A glutamate, set among leucines and an alanine along a helix, puts a negative charge in an otherwise greasy patch of the target, a transcriptional regulator. The starting binder is a nanobody modelled against this patch. None of the binders here has been made or assayed, so every structure and binding effect is a prediction.

Target sequence, possibly one domain of the protein: MPEISRFLGIIITMYYNDHPPPHFHVRYNQQKAIIDIETLSILEGKLSSRVLALVLEWANLHTAELMDNWEKARLNSPLEKIEPLE

Starting nanobody: EVQLVESGGGVVQPGGSLRLSCAASGFTLSNGISYWYRQAAGIERELIAAITPNGGANYVDSVKGRFTISRDNSENTMYLQMNSLRAEDTGLYYCARSLRTGPSGSFDLDELDSWGQGTLVTVSS

Backbone model:
């Protein structure tokens, strides 16, 4: 389960060979969510107000890198770390 | 001049509806994430809804299914349709938007780059 970014205690991961649509996983303490890369909508799980806003701001800056990592994961290529929010 | 102006607040009975508006000037709303926050007396502002540049909407659990965020790009205005209002929805409602253009810098939700003045929603019998 590769970690592709980490900031403010938030952990962003992406699995190899995961099912569409393109998405990433978020974890913060007991909070977990799956977020669609293209829409940035929560597909599954829940995040508190603060964590959700931080993740959305980060993901909006890095949508292209998230999609590139999704394609790498589909091809079993090594994923790249994405710059943290701060 | 960068400006956000909230409107549409008022006094409603429980179960009622209101539509809030947030008109933006000096920048384009759809170039970043736009937020609705609310602040009840004595508590911190809380994010309640967000809309992304692509139109993706997110809600916190307490409003999901009752509130709908939307944006009219031609009017550079976003909206919050609030249905099935409850007493706990009472508060000052703000729209907000980050004007950040890059990944650098410290980010604090309470210090978003642009905030409106707020519009008051009172839900009482």
């Amino acid at each position: 389960m590769p970690e592709i970014s980490r900031f403010l205690g938030i952990i962003i991961t992406m699995y190899y060979n995961d099912h569409p649509p393109p998405h990433f996983h978020v974890r913060y303490n007991q909070q977990k969510a799956i977020i669609d890369i293209e829409t940035l909508s929560i597909l599954e799980g829940k995040l508190s107000s603060r964590v959700l806003a931080l993740v959305l701001e980060w993901a909006n800056l890095h949508t292209a890198e998230l999609m590139d990592n999704w394609e790498k994961a589909r091809l079993n290529s090594p994923l790249e770390k994405i710059e943290p929010l701060e | 001049e960068v400006q956000l102006v909230e409107s549409g607040g008022g006094v409603v009975q429980p179960g009622g509806s209101l539509r809030l508006s947030c008109a933006a000037s000096g920048f384009t709303l759809s170039n970043g994430i736009s937020y609705w926050y609310r602040q009840a007396a004595g508590i911190e502002r809380e994010l309640i809804a967000a809309i992304t540049p692509n139109g993706g909407a997110n809600y916190v659990d307490s409003v999901k299914g009752r509130f709908t965020i939307s944006r009219d790009n031609s009017e550079n205005t976003m909206y919050l349709q609030m249905n099935s209002l409850r007493a706990e929805d009472t508060g000052l409602y703000y729209c907000a938007r980050s004007l950040r253009t890059g990944p650098s810098g410290s980010f604090d939700l309470d210090e978003l780059d642009s905030w409106g003045q707020g519009t008051l929603v009172t839900v009482s019998s």

Each mutant is built on the current lead, the best design so far, and compared with it. Begin with I33K, in the binder's first binding loop, CDR1, where Ile33 rests against the target's Leu56, Glu57 and Asn60. With this replacement, predicted binding suffers badly. The mutant cannot be placed reliably on the target. Lysine might seem a partner for Glu57, but it probably sacrifices nonpolar packing and partly buries a charge.

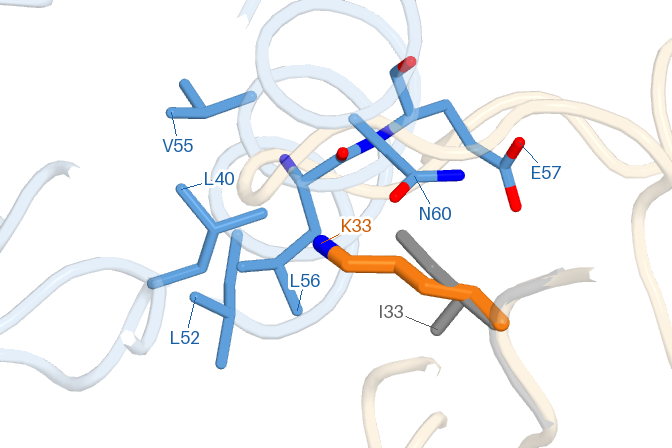
I33K, overlaid on the earlier pose near target Leu56, Glu57 and Asn60, with the old side chain gray, the new one orange and target residues blue. These views use one predicted model apiece and draw its polar contacts as dashes; a bond that most other predictions lack is treated as absent in the text.

A50R changes a CDR2 alanine that just grazes target Leu56. Following this replacement, the modelled complex is far less stable. No dependable pose emerges, though a long, charged arginine plausibly lacks room here.

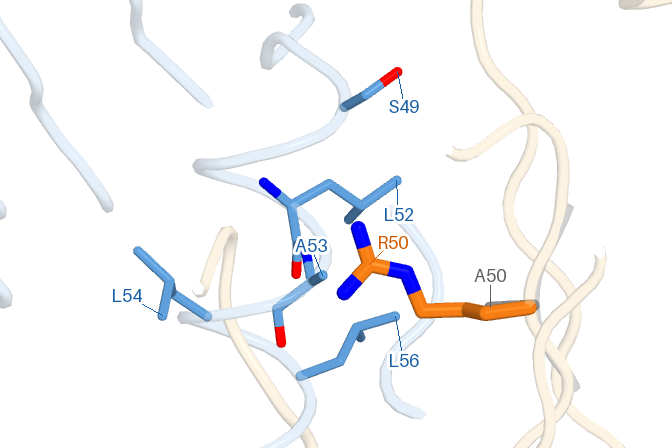
A50R, overlaid on the earlier pose near target Leu52, Ala53 and Leu56.

Y35F removes the hydroxyl from Tyr35 in CDR1, which lies against target Ala53 and Glu57 and hydrogen-bonds to the latter. The likely effect is that binding gets weaker. The mutant's placement is uncertain, but since the ring remains, the lost hydrogen bond is the natural suspect.

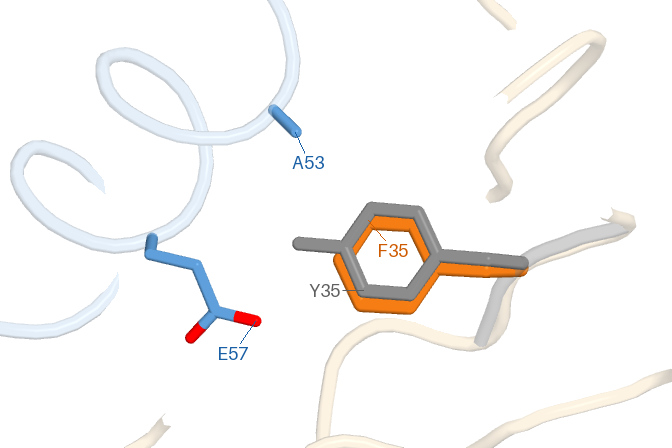
Y35F beside target Ala53 and Glu57.

I33R returns to the binder isoleucine that touches target Leu56, Glu57 and Asn60. This mutant should bind much less tightly than the current lead, and its position is unresolved. As with lysine, a long cation seems a poor substitute for a compact hydrophobic group, even beside a glutamate.

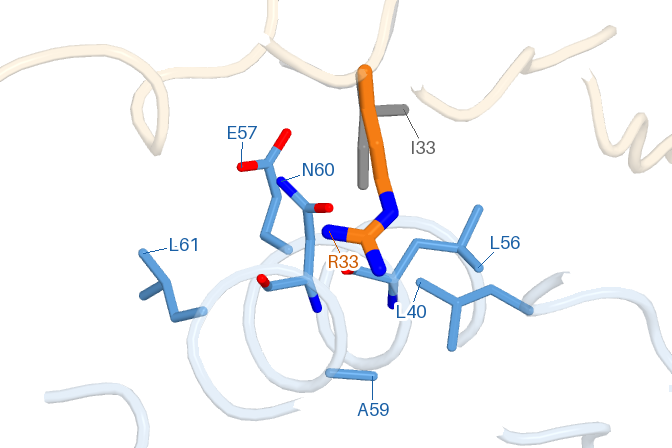
I33R, overlaid on the earlier pose near target Leu56, Glu57 and Asn60.

L112N alters a CDR3 leucine with no lasting hold on the target. Predicted affinity seems about the same as the current lead's. Asn112 also stays clear, which may be why. Elsewhere, binder Ser98 gains a hydrogen bond to target Glu57, to no evident benefit.

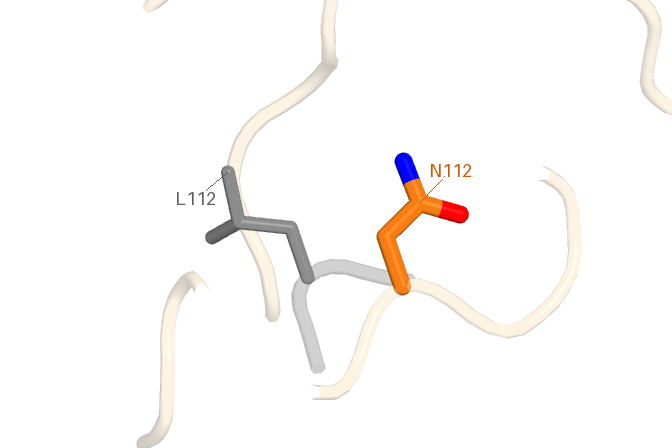
L112N, with the old binder overlaid on the new pose and no target residue near enough to draw.

S106T adds a methyl group to a CDR3 serine that brushes target Glu86. Under this replacement, the interaction is expected to be essentially unaffected. Threonine makes the same glancing contact, suggesting a peripheral position.

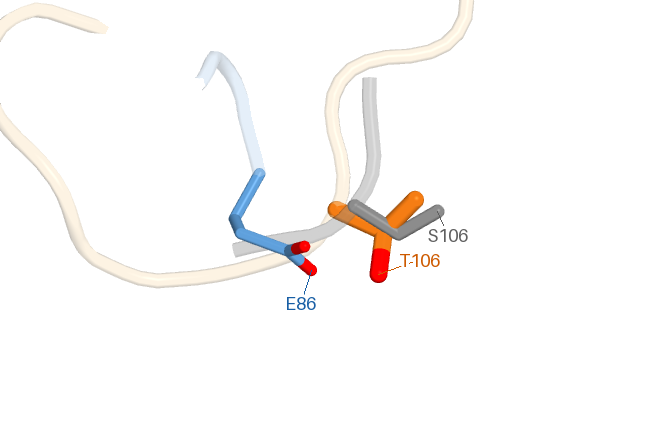
S106T beside target Glu86.

Y35H puts a smaller polar ring in place of the binder tyrosine that covers target Ala53 and bonds to Glu57. Here, computed binding suffers, and no trustworthy pose is found. Histidine can donate a hydrogen bond, but like phenylalanine it presumably cannot supply one where the tyrosine hydroxyl does.

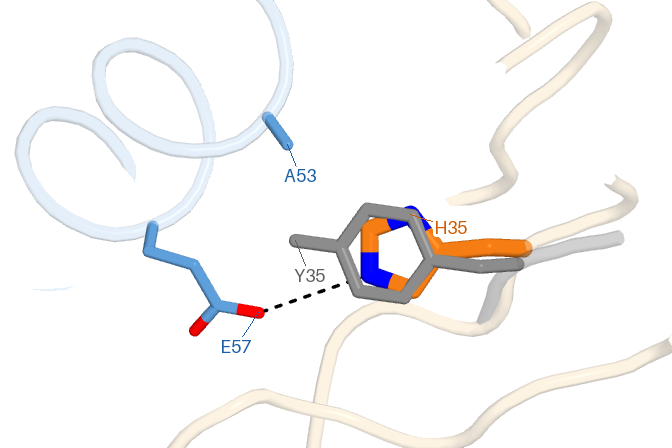
Y35H beside target Ala53 and Glu57.

The starting nanobody is still the current lead. T52L replaces its Thr52, in CDR2, which hydrogen-bonds to the backbone of target Thr39 and leans on Leu40. Following T52L, the complex is predicted to be much more stable, and this mutant becomes the current lead. The new leucine gives up the bond but keeps the Leu40 contact, and the pose shifts. In CDR3, Ser98 and the backbone of Leu99 now bond to target Glu57, against which Leu99 also packs. In CDR2, Asn54 loses its bond to the backbone of target Glu38, while Asn58 lets go of target Ile42 and Leu52. The gain may reflect both a better hydrophobic match and a seating that gives Glu57 more partners.

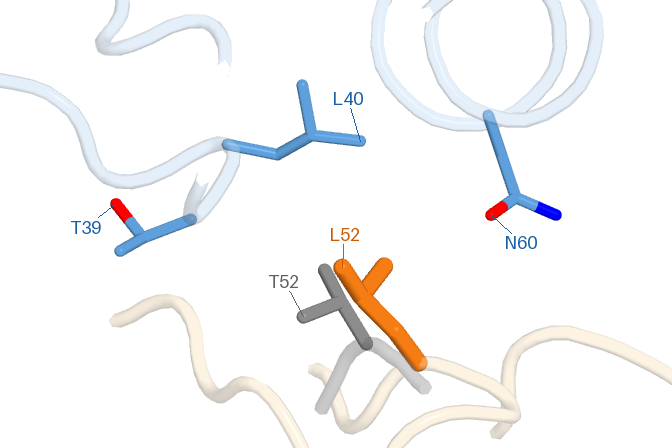
T52L among target Thr39, Leu40 and Asn60.

R100F/F107L changes CDR3, where Arg100 touches target Leu61 and Phe107 touches Glu57, Leu61 and Leu85. The likely effect is that binding gets neither stronger nor weaker, so the pair is not kept. Phe100 now reaches Glu57, Leu61 and Leu85, while Leu107 retains only Leu85. One ring may simply take over from the other, though the individual effects cannot be separated.

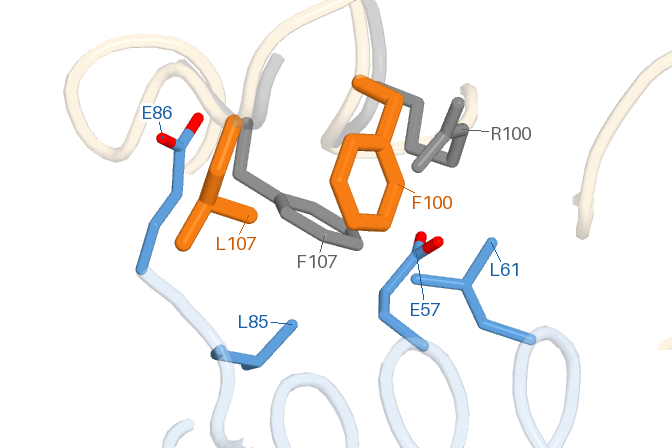
R100F/F107L near target Glu57, Leu61 and Leu85.

I33P/L112N replaces binder Ile33, still against target Leu56, Glu57 and Asn60, and binder Leu112, which in the shifted pose meets target Arg50. This mutant is expected to bind less tightly than the current lead. Pro33 loses Leu56, Asn112 loses Arg50, and binder Leu47 leaves target Ala53, although the backbone of binder Leu109 gains a bond to Arg50. Poorer packing by proline would fit the other results at position 33, but L112N has so far been seen alone only in the earlier pose, so blame is tentative.

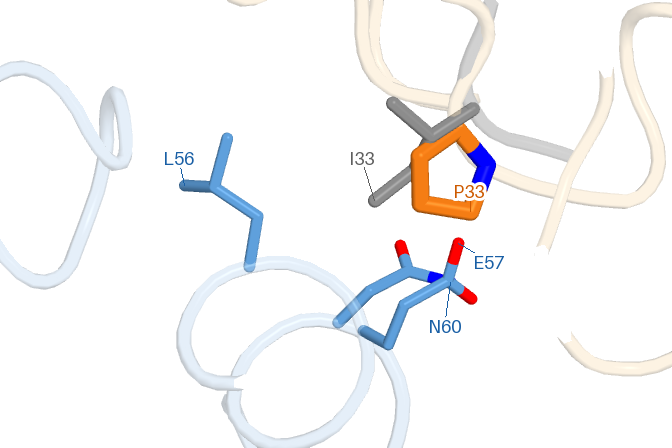
I33P beside target Leu56, Glu57 and Asn60.

G56N/N58V lies in CDR2. Gly56 makes no consistent contact, while Asn58 bonds to the backbone of target Leu40 and touches target Leu56. Computed affinity appears higher, and the pair joins T52L in the current lead. Val58 nestles against both leucines, and Asn56 skims target Glu38 and Thr39. A nonpolar valine plausibly suits those leucines, but neither replacement is tried alone, so the credit belongs to the pair.

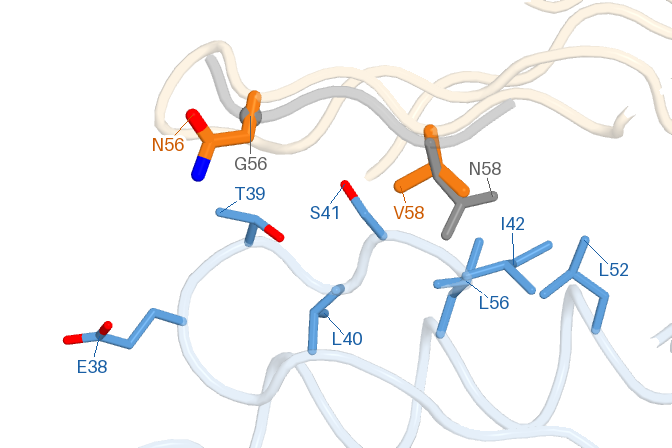
G56N/N58V near target Glu38, Thr39, Leu40 and Leu56.

L112N is now made alone on this lead, whose Leu112 only brushes target Arg50. Under this replacement, the modelled interaction is about unchanged. Asn112 drops a contact that was apparently worth little, which adds to the suspicion that proline was the trouble in I33P/L112N.

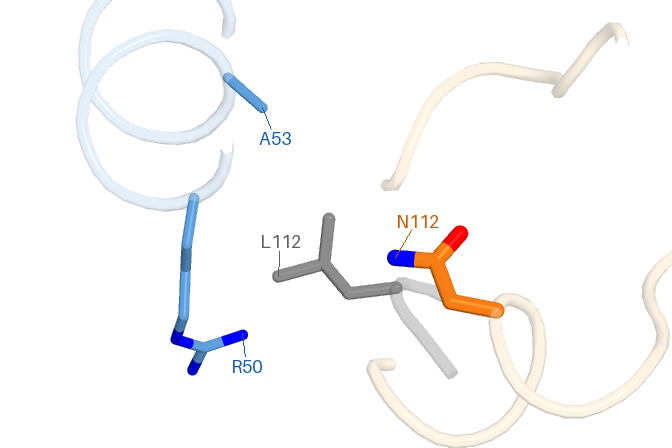
L112N near target Arg50 and Ala53.

R100A trims the CDR3 arginine that lies against target Leu61. As for predicted binding, it is largely unaffected, and the lead stands. Ala100 merely grazes target Glu57, so neither the arginine's charge nor its Leu61 contact seems essential.

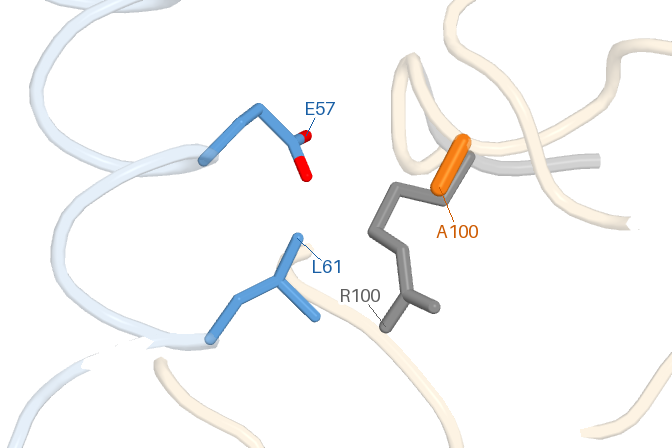
R100A near target Glu57 and Leu61.

F107I exchanges the CDR3 ring resting on target Glu57 and Leu85 for a branched aliphatic side chain. Following F107I, the computed complex is more stable, and the replacement is carried forward. Ile107 keeps both contacts, adds target Glu86 and forms a backbone-to-backbone hydrogen bond with it. Binder Leu99 also settles onto target Ala53. Branching close to the backbone may help the loop adopt this pairing. Leucine lacks that feature and brought no predicted gain, although it was tried only alongside R100F on an earlier lead.

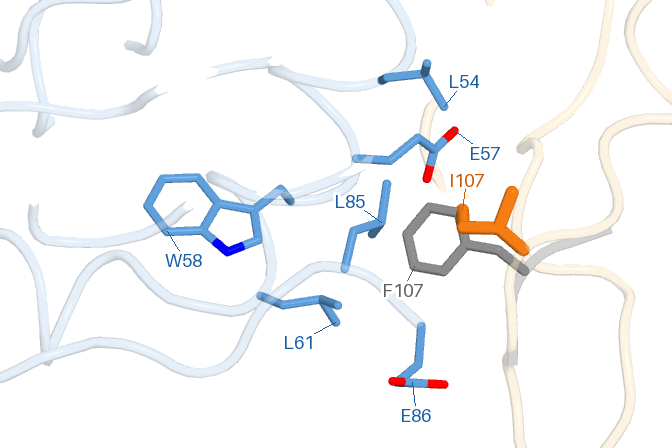
F107I among target Glu57, Leu85 and Glu86.

L112Q places an amide at binder Leu112, which in the new lead lies against target Arg50. The likely effect is no real change in binding, and leucine stays. Gln112 scarcely reaches Arg50, again suggesting a dispensable contact.

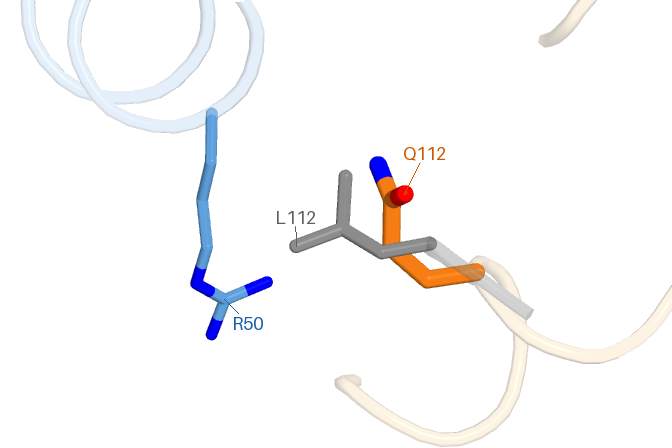
L112Q beside target Arg50.

P53T replaces a CDR2 proline in faint contact with target Asn60. By prediction, this mutant should bind less tightly than the current lead. Yet Thr53 gains a hydrogen bond to Asn60, and binder Leu99 picks up target Leu54, so the contacts do not explain the result. Proline's rigidity may help to shape the loop.

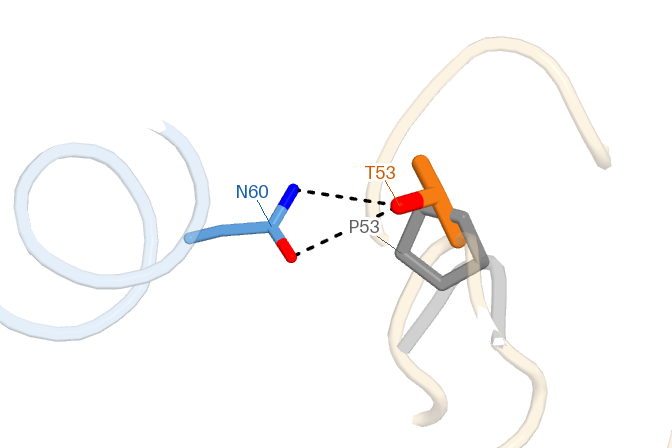
P53T beside target Asn60.

The best design overall is T52L/G56N/N58V/F107I, which has a confidently modelled interface and is predicted to bind far better than the starting nanobody.

Its sequence: EVQLVESGGGVVQPGGSLRLSCAASGFTLSNGISYWYRQAAGIERELIAAILPNGNAVYVDSVKGRFTISRDNSENTMYLQMNSLRAEDTGLYYCARSLRTGPSGSIDLDELDSWGQGTLVTVSS

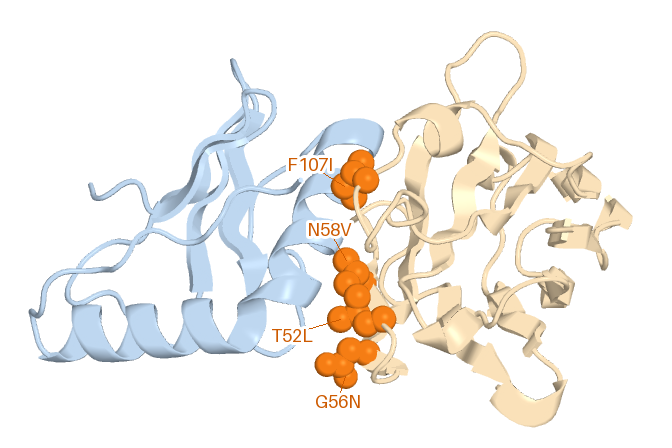
The whole final complex, with the target pale blue, the binder pale orange and the side chains of T52L/G56N/N58V/F107I as orange spheres.

For this target, the predictions favor a binder that surrounds Glu57 with neutral hydrogen-bond donors and covers the nearby leucines with aliphatic side chains. The binder's donors are Tyr35, Ser98 and the backbone of Leu99. Its Ile33, Leu52 and Val58 together cover target Leu40 and Leu56, with Val58 supported only in company with Asn56, which bonds to the backbone of target Glu38 in the final model. Framework Leu47 lies along target Ser49, Leu52 and Ala53, and binder Ile107 engages target Leu85 and Glu86.

Binder positions 100, 106 and 112 tolerate the replacements tried but show no gain. The predictions argue against long cations at binder positions 33 and 50, probably against proline at 33, and for keeping Tyr35 and Pro53. They also caution against judging a design by any one hydrogen bond, since a mutant can lose one and rank higher, or gain one and rank lower.